# Substitutions in a minibinder against a CENP-V/GFA domain-containing protein

The target was a CENP-V/GFA domain-containing protein.

Target sequence: MWRAYPCCTAVLYGPMDSTVEPAPHLTGRCNCGAVQYEITAPLVSAGYCHCKRCQRRSGAGATANAVAQHGSVHILEGASALVAWDPGDGTFLKEFCGVCGSHLFARNPRDPFDRKVRLGPLDGDPGVRPARHSFAAYAPAWEPIAENGLPRFDERPPA

Starting binder sequence: QSKKEKLIYEIFYYIYKFIAKNFPKSKQMKLYQFVSQKSKKMYKRKEDMSEEEILEAFEEILEEVIEEGKK

A model of the two together, with the target as the first chain:
């Protein structure tokens, strides 16, 4: 951590308003605790993914994931324990704990500051709710898509 | 991970925390979105910048955050 930046700037601009409340901290971890992280800005958006790849990697009928603000996902411990799986098709790398197998992130292979995060490993309420079902055509018969009124996209939703 | 990437990572950790500490909640989302765009631009430009230029850009971004937060 570069201590000079926080000290110099904080002195010049100390608390601007005594009623300022800190933004909620989002923290998360893998199941074994080897990987611990913080998300320093509110999550942008969230959704369910029903694709077969998500099913196979999770063992569930869908995963819930959120887009993080660029550069806001900070690995506090255990970066060396993260394993990245490359699907080989130019899409995001899938990152999981190499010790316990917990899936945590999807990372843009061209920009490691661009990450999506799984909702389940977060230590509290993420502040967003899934707003859509992506790859709904692949939902398994044994776990029908929840009747929650969300839009369903057979493939990747529009940008 | 390059030395420039590590520097940019630490800069934006500081800036996001600075927003959380120094601005009312009603202004924070706009500032987070503003900073997210600056982070994307800096990451794209990093190979054309020296470490010293990255640090200068950090100071400029922080001043812009403060100005945006006063609006």
């Amino acid at each position: 951590m570069w201590r000079a930046y926080p000290c110099c700037t904080a002195v010049l601009y100390g608390p601007m308003d005594s009623t300022v409340e800190p933004a909620p901290h989002l923290t998360g971890r893998c199941n074994c605790g080897a990987v611990q992280y913080e998300i320093t800005a509110p999550l942008v958006s969230a959704g369910y993914c029903h694709c077969k790849r998500c099913q196979r990697r999770s063992g569930a009928g869908a995963t819930a994931n959120a887009v993080a603000q660029h550069g806001s996902v900070h690995i506090l411990e255990g970066a060396s324990a993260l394993v990245a799986w490359d699907p080989g098709d130019g899409t995001f790398l899938k990152e999981f704990c190499g010790v316990c197998g917990s899936h945590l992130f999807a990372r843009n292979p061209r920009d490691p500051f661009d990450r999506k995060v799984r909702l389940g490993p977060l230590d509290g309420d993420p502040g967003v709710r899934p707003a859509r079902h992506s790859f709904a055509a692949y939902a398994p018969a044994w776990e029908p898509i929840a009747e929650n009124g969300l839009p369903r996209f057979d493939e990747r939703p529009p940008a | 991970q390059s030395k420039k990437e590590k520097l940019i990572y630490e800069i934006f950790y500081y800036i996001y925390k600075f927003i959380a500490k120094n601005f009312p909640k009603s202004k924070q989302m706009k500032l987070y979105q503003f900073v997210s765009q600056k982070s994307k631009k800096m990451y794209k430009r990093k190979e054309d910048m020296s470490e010293e230029e990255i640090l200068e850009a950090f100071e400029e971004i922080l001043e812009e955050v403060i100005e945006e937060g006063k609006k």

All structures and changes in binding described here were predicted by computation, and none was checked by measurement.

## Glu5Arg

Glu5, in the binder's first helix, only grazed the target's Phe113. Due to Glu5Arg, the predicted interaction was undermined, and the starting design remained the running best. Arg5 grazed the same ring, and binder Tyr16 gained a contact with target His70. These contacts did not explain the loss.

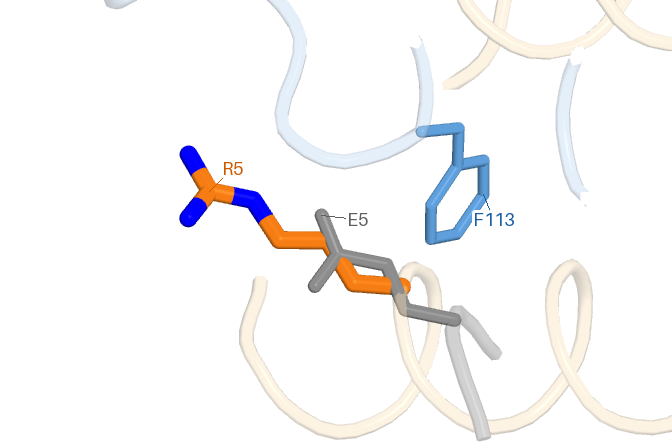
Glu5Arg near target Phe113, with the old side chain in gray, the new one in orange and target residues in blue. Dashes in these pictures mark polar contacts in a single prediction; some don't hold up in repeat predictions, and the text doesn't count them.

## Gln33His

Gln33, in the binder's second helix, brushed the target's Gln69. The Gln33His mutant was predicted to bind about as strongly as the running best and was not kept. His33 made no lasting contact with the target, so the original light touch had probably contributed little.

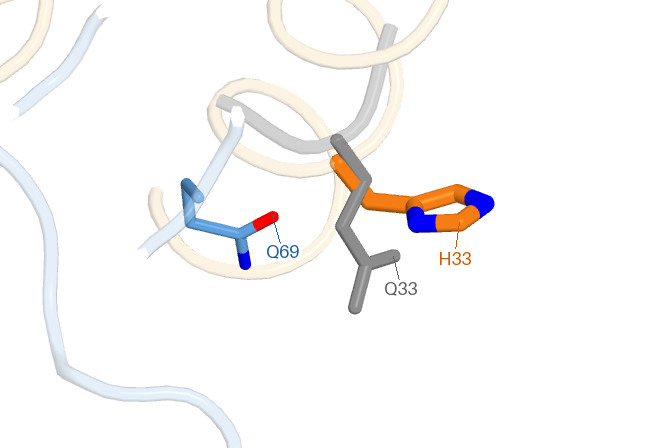
Gln33His beside target Gln69.

## Lys25Leu

Lys25, also in the second helix, had no consistent contact with the target. Lys25Leu was expected to leave the stability of the complex essentially unchanged, and it was set aside. Leu25 found no partner either, although the binder shifted and its Tyr13 came to rest against target Glu38. A hydrophobic side chain presumably offers little unless it has a surface to cover.

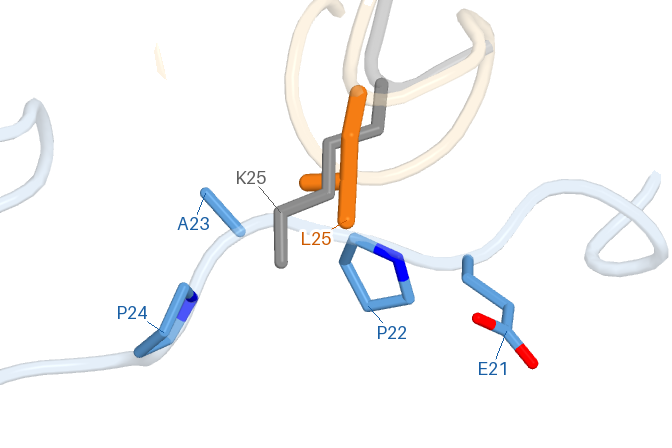
Lys25Leu with target Glu21, Pro22, Ala23 and Pro24.

## Tyr14Trp

Tyr14, in the binder's first helix, made glancing contact with the target's Tyr5. With Tyr14Trp in place, the binder was predicted to hold the target much as before, so the running best stood. The larger ring lay against target Trp2, and binder Tyr13 gained packing against target Glu38. Extra contact did not in itself bring a computed benefit.

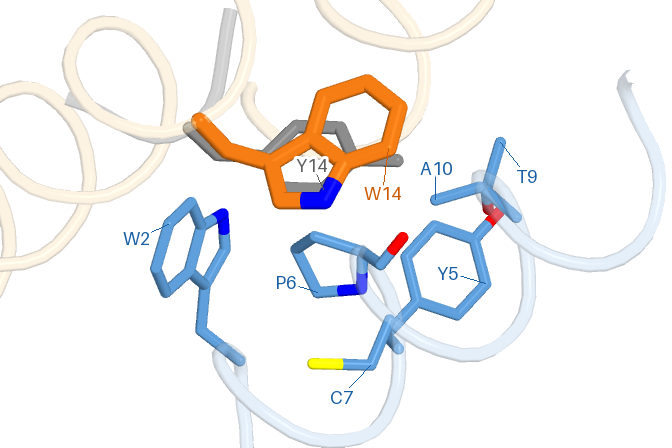
Tyr14Trp near target Trp2, Tyr5 and Pro6.

## Tyr13Arg

Tyr13, in the first helix, hydrogen-bonded to the target's Glu38 and leaned on its Thr40 and His74. Relative to the running best, Tyr13Arg strengthened the modelled association, and this mutant became the new running best.

The binder settled into a shifted position, with Arg13 forming a salt bridge to Glu38 and still resting against His74, both strand residues of the target. The gain probably came from replacing a neutral hydroxyl with a positive guanidinium group, which can give a carboxylate both charge attraction and paired hydrogen bonds.

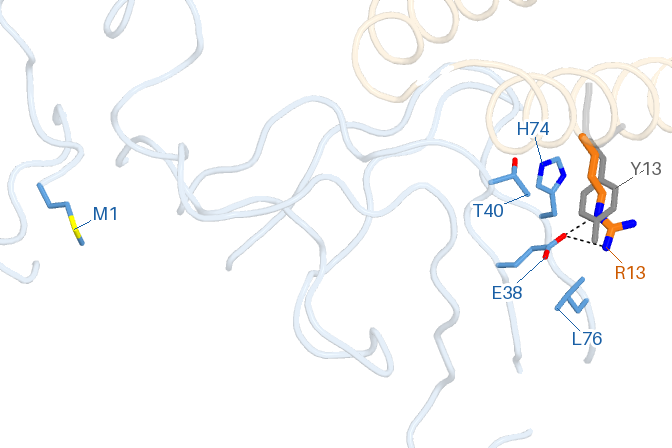
Tyr13Arg with target Glu38, Thr40 and His74.

## Ser39Asn

Ser39, in the binder's second helix, sat against the target's loop residue His70 and hydrogen-bonded to it. Ser39Asn was predicted to be strongly affinity-reducing and was discarded.

Asn39 kept both interactions, but others changed. The binder lost the packing of Ile8 on target Phe113, the salt bridge from Lys17 to target Glu38 and the backbone hydrogen bond between Lys40 and target His70. New contacts from its Glu5 to target Phe113 and its Lys25 to target Glu21 did not compensate. The larger side chain may have been too much for a snug site.

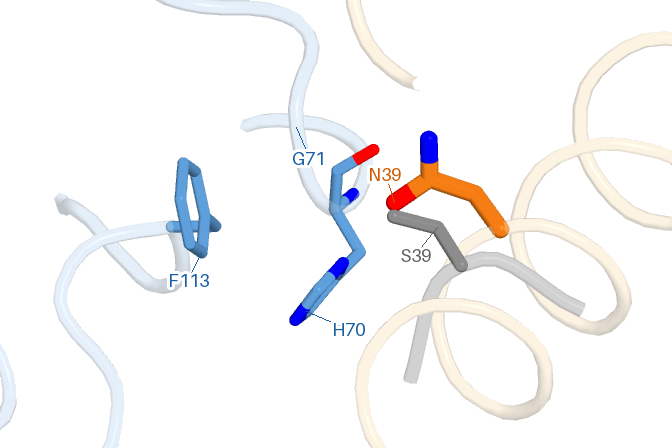
Ser39Asn with target His70, Gly71 and Phe113.

## Tyr16Gln

Tyr16, in the binder's first helix, spread across the target's Thr40, Ala41 and the loop from Gln69 to Ser72, hydrogen-bonding to the backbone of His70. Due to Tyr16Gln, the computed interaction was weakened, so tyrosine stayed.

Gln16 hydrogen-bonded to target Thr40 and His74 but packed only against Thr40 and Ser72. Binder Glu5 gained a contact with target Phe113, while binder Tyr9 lost its packing on His74 and binder Ser36 let go of Gln69. The new polar bonds apparently could not replace a broad ring bridging two target loops.

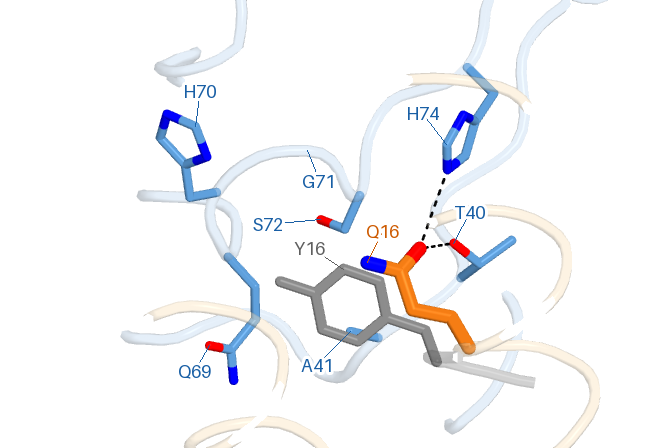
Tyr16Gln among target Thr40, Ala41, Gln69 to Ser72 and His74.

## Lys17Arg

Binder Lys17, one turn beyond Arg13, formed a second salt bridge with the target's Glu38 and touched its Thr40. The Lys17Arg mutant was predicted to bind about as well as the running best and was not carried forward. Arg17 kept the Thr40 contact but lacked the salt bridge. That bridge may have been secondary, with Arg13 already pairing with Glu38.

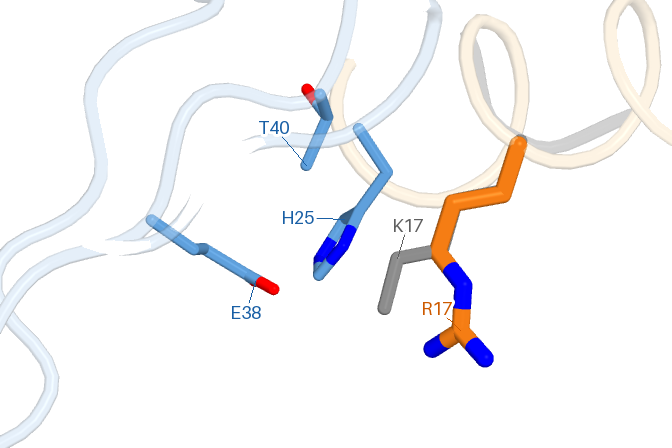
Lys17Arg with target His25, Glu38 and Thr40.

## Arg13His

Binder Arg13 paired with the target's Glu38 and lay against its His74. Arg13His was expected to weaken the complex greatly, and arginine was retained. The binder moved, and His13 touched both residues but offered Glu38 a hydrogen bond in place of the salt bridge. Histidine is shorter and mostly uncharged at neutral pH, which probably made it a poorer partner for the carboxylate.

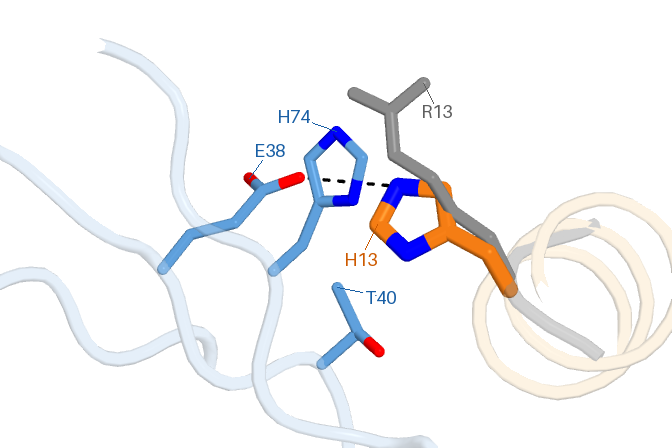
Arg13His with target Glu38, Thr40 and His74, the old binder laid onto the new pose.

## Tyr9Asp

Tyr9, in the binder's first helix, rested against the target's His74 and Phe113. With Tyr9Asp in place, the binder was predicted to grip the target far more tightly. This mutant, which also carried Arg13, became the running best.

Asp9 still touched Phe113 and now hydrogen-bonded to His74. A short polar side chain seemed to suit this spot better than a bulky ring, probably because it could meet the histidine at a good hydrogen-bonding distance.

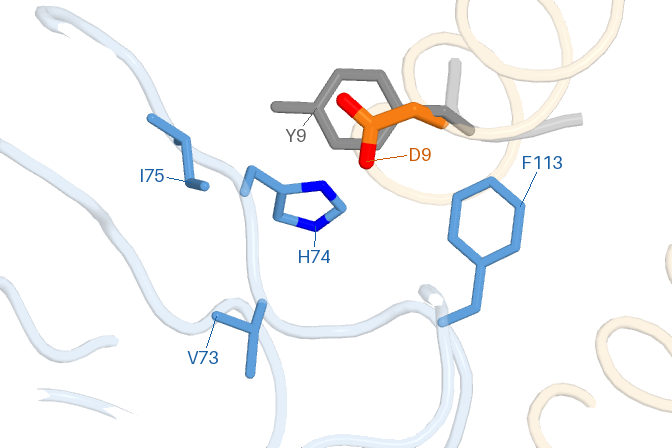
Tyr9Asp with target Val73, His74, Ile75 and Phe113.

## Phe12Val

Phe12, in the binder's first helix, only skimmed the target's Gly71 and His74. Relative to the running best, Phe12Val sharply weakened the predicted association and was rejected.

Val12 packed against Gly71, and the binder shifted so that its Ile11 and Glu59 reached target Trp2. Meanwhile, binder Tyr16 lost contact with Gly71, and the backbone hydrogen bond between binder Lys40 and target His70 disappeared. Phenylalanine may have supported the binder's own helices and positioned its neighbours, a role that smaller, helix-disfavoring valine would fill poorly.

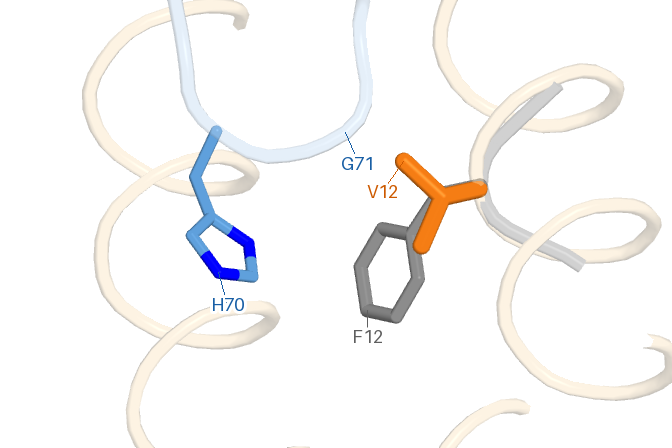
Phe12Val with target His70 and Gly71, the old binder laid onto the new pose.

## Arg13Lys

In the running best, Arg13 still made its salt bridge to target Glu38 and its contact with target His74. Arg13Lys was predicted to be affinity-reducing and was not kept. Lys13 preserved both interactions, so the contacts alone did not account for the difference. Arginine's flat guanidinium group may have paired with the carboxylate and covered the histidine better than lysine's compact amine.

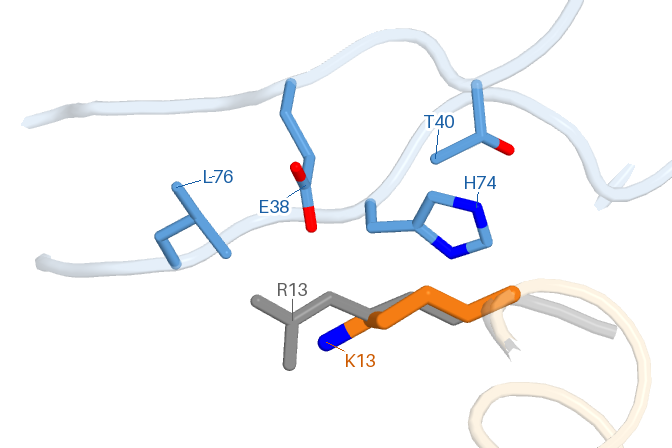
Arg13Lys with target Glu38, Thr40, His74 and Leu76.

## Arg13His alongside Asp9

Histidine again replaced the arginine that engaged target Glu38 and His74, this time in the binder carrying Asp9. Due to Arg13His, the modelled interaction was severely undermined, and the running best stood. The binder shifted, a hydrogen bond again replaced the salt bridge, and binder Glu10 gained a contact with target Trp2. Asp9 evidently did not remove the preference for a long, positive side chain here.

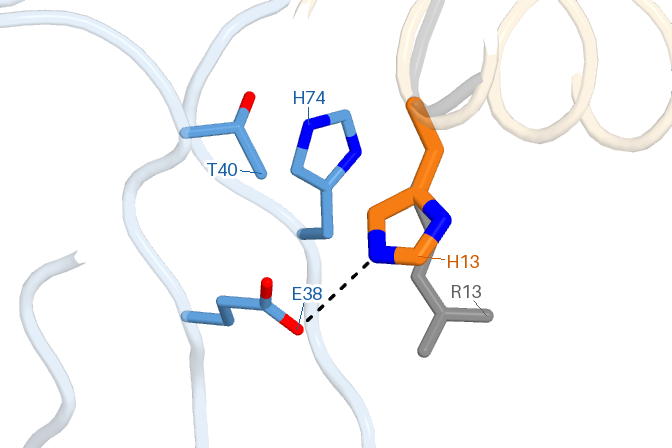
Arg13His in the Asp9 binder with target Glu38, Thr40 and His74, the old binder laid onto the new pose.

## Lys40Asp

Lys40, in the binder's second helix, packed against the target's His70 and shared a backbone hydrogen bond with it. The Lys40Asp mutant was predicted to bind far less strongly than the running best and was dropped. No reliable bound arrangement emerged, so its contacts could not be read. Aspartate shortens the side chain, reverses its charge and favors helices less, and any of these could have mattered.

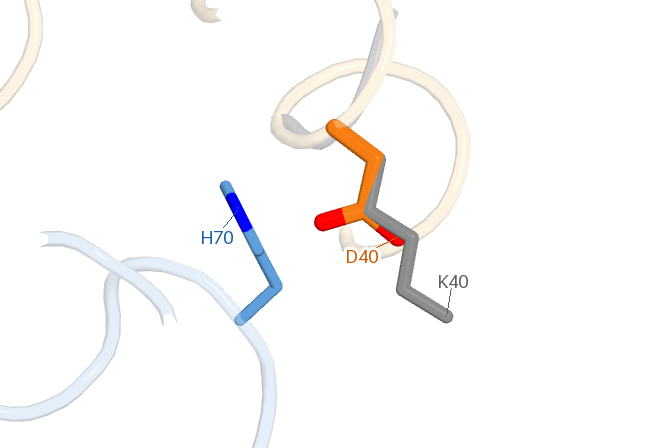
Lys40Asp beside target His70, the mutant laid onto the earlier design's pose.

## Asp48Asn

Asp48, in a binder loop, made no sustained contact with the target. Asp48Asn was expected to leave the complex about as stable as before and was not adopted. Asn48 was equally uninvolved, consistent with the charge at this position mattering little.

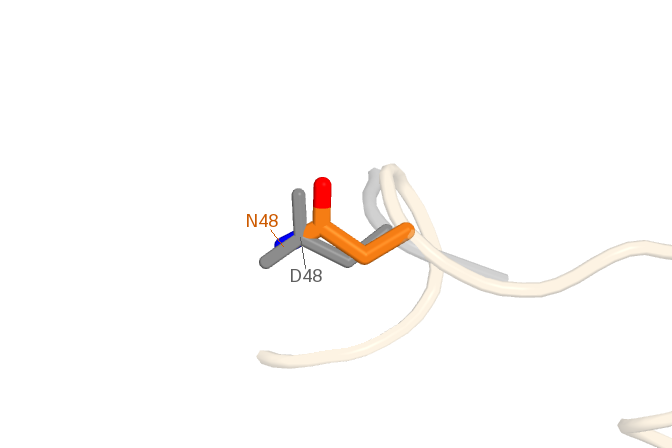
Asp48Asn, with no target residue close enough to be drawn.

## Asp9Asn

Binder Asp9 hydrogen-bonded to the target's His74 and touched its Phe113. With Asp9Asn in place, the binder was predicted to bind about as before, and aspartate stayed. Asn9 reproduced both contacts without a negative charge. This suggested that the earlier gain over tyrosine came from compact size and hydrogen bonding more than from charge.

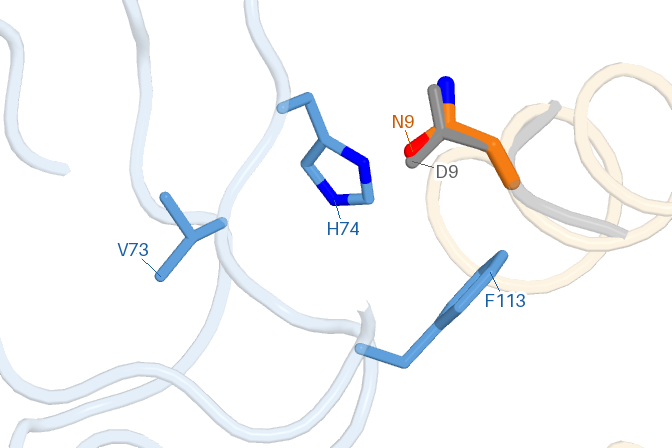
Asp9Asn with target Val73, His74 and Phe113.

## Arg13Glu

This substitution reversed the charge of binder Arg13, the partner of target Glu38 and neighbour of target His74. Relative to the running best, Arg13Glu greatly weakened the computed association and was rejected. The mutant could not be placed on the target with confidence. The likely cause was that two carboxylates would repel each other where a salt bridge had been.

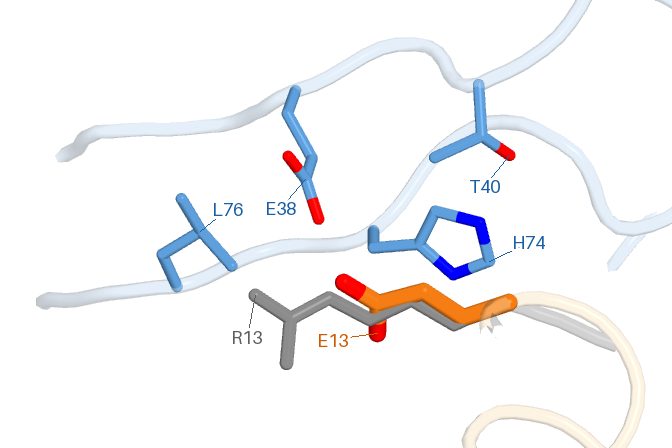
Arg13Glu with target Glu38, Thr40, His74 and Leu76, the mutant laid onto the earlier design's pose.

## Ser39His

Binder Ser39 was still nestled against the target's His70 and hydrogen-bonded to it. Ser39His was predicted to be strongly affinity-reducing, so serine remained.

His39 kept those interactions and also reached target Gly71 and Phe113. However, binder Ile8 lost Phe113, binder Tyr16 lost Gly71, and binder Lys40 lost its backbone hydrogen bond with His70. As with asparagine, the extra bulk seemed to displace neighbouring contacts.

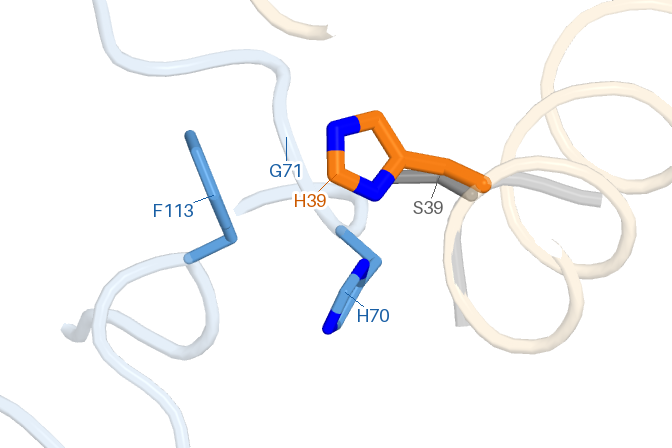
Ser39His with target His70, Gly71 and Phe113.

## The design with Tyr9Asp and Tyr13Arg

The best design overall carried Tyr9Asp and Tyr13Arg. It was predicted to bind far more strongly than the starting design, with a confidently modelled interface.

Final binder sequence: QSKKEKLIDEIFRYIYKFIAKNFPKSKQMKLYQFVSQKSKKMYKRKEDMSEEEILEAFEEILEEVIEEGKK

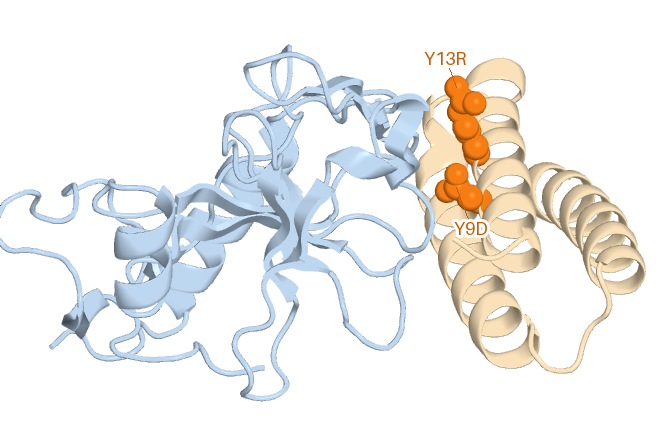
The final complex, with the target in pale blue, the binder in pale orange and the Tyr9Asp and Tyr13Arg side chains as orange spheres.

## What this target wants from a binder

On the binder's first helix, the predictions favored arginine at position 13, facing target Glu38 and His74, and a short hydrogen-bonding residue at position 9, either aspartate or asparagine, facing His74 and Phe113. They preferred tyrosine at 16, spanning the target's Thr40 and Gly71 loops, and phenylalanine at 12 despite its scant direct contact.

On the second helix, they favored a small serine at 39 and lysine at 40, both against target His70. The remaining contacts came from binder Lys17, which tolerated arginine, and from residues that were never varied: Ile8 on target Phe113, Met29 and Tyr32 around Pro42, Ser36 at Gln69 and His70, and Tyr43 along Asp111 to Phe113.

The predictions argued against histidine or glutamate at binder position 13, and less sharply against lysine there. They also disfavored larger side chains at 39, aspartate at 40, arginine at 5 and removing the rings at 12 and 16. The substitutions tried at 14, 25, 33 and 48 made little predicted difference. Overall, added contacts were a poor guide, and the computed gains came from matching side chains to the target's Glu38 and His74 while preserving the fit around its His70.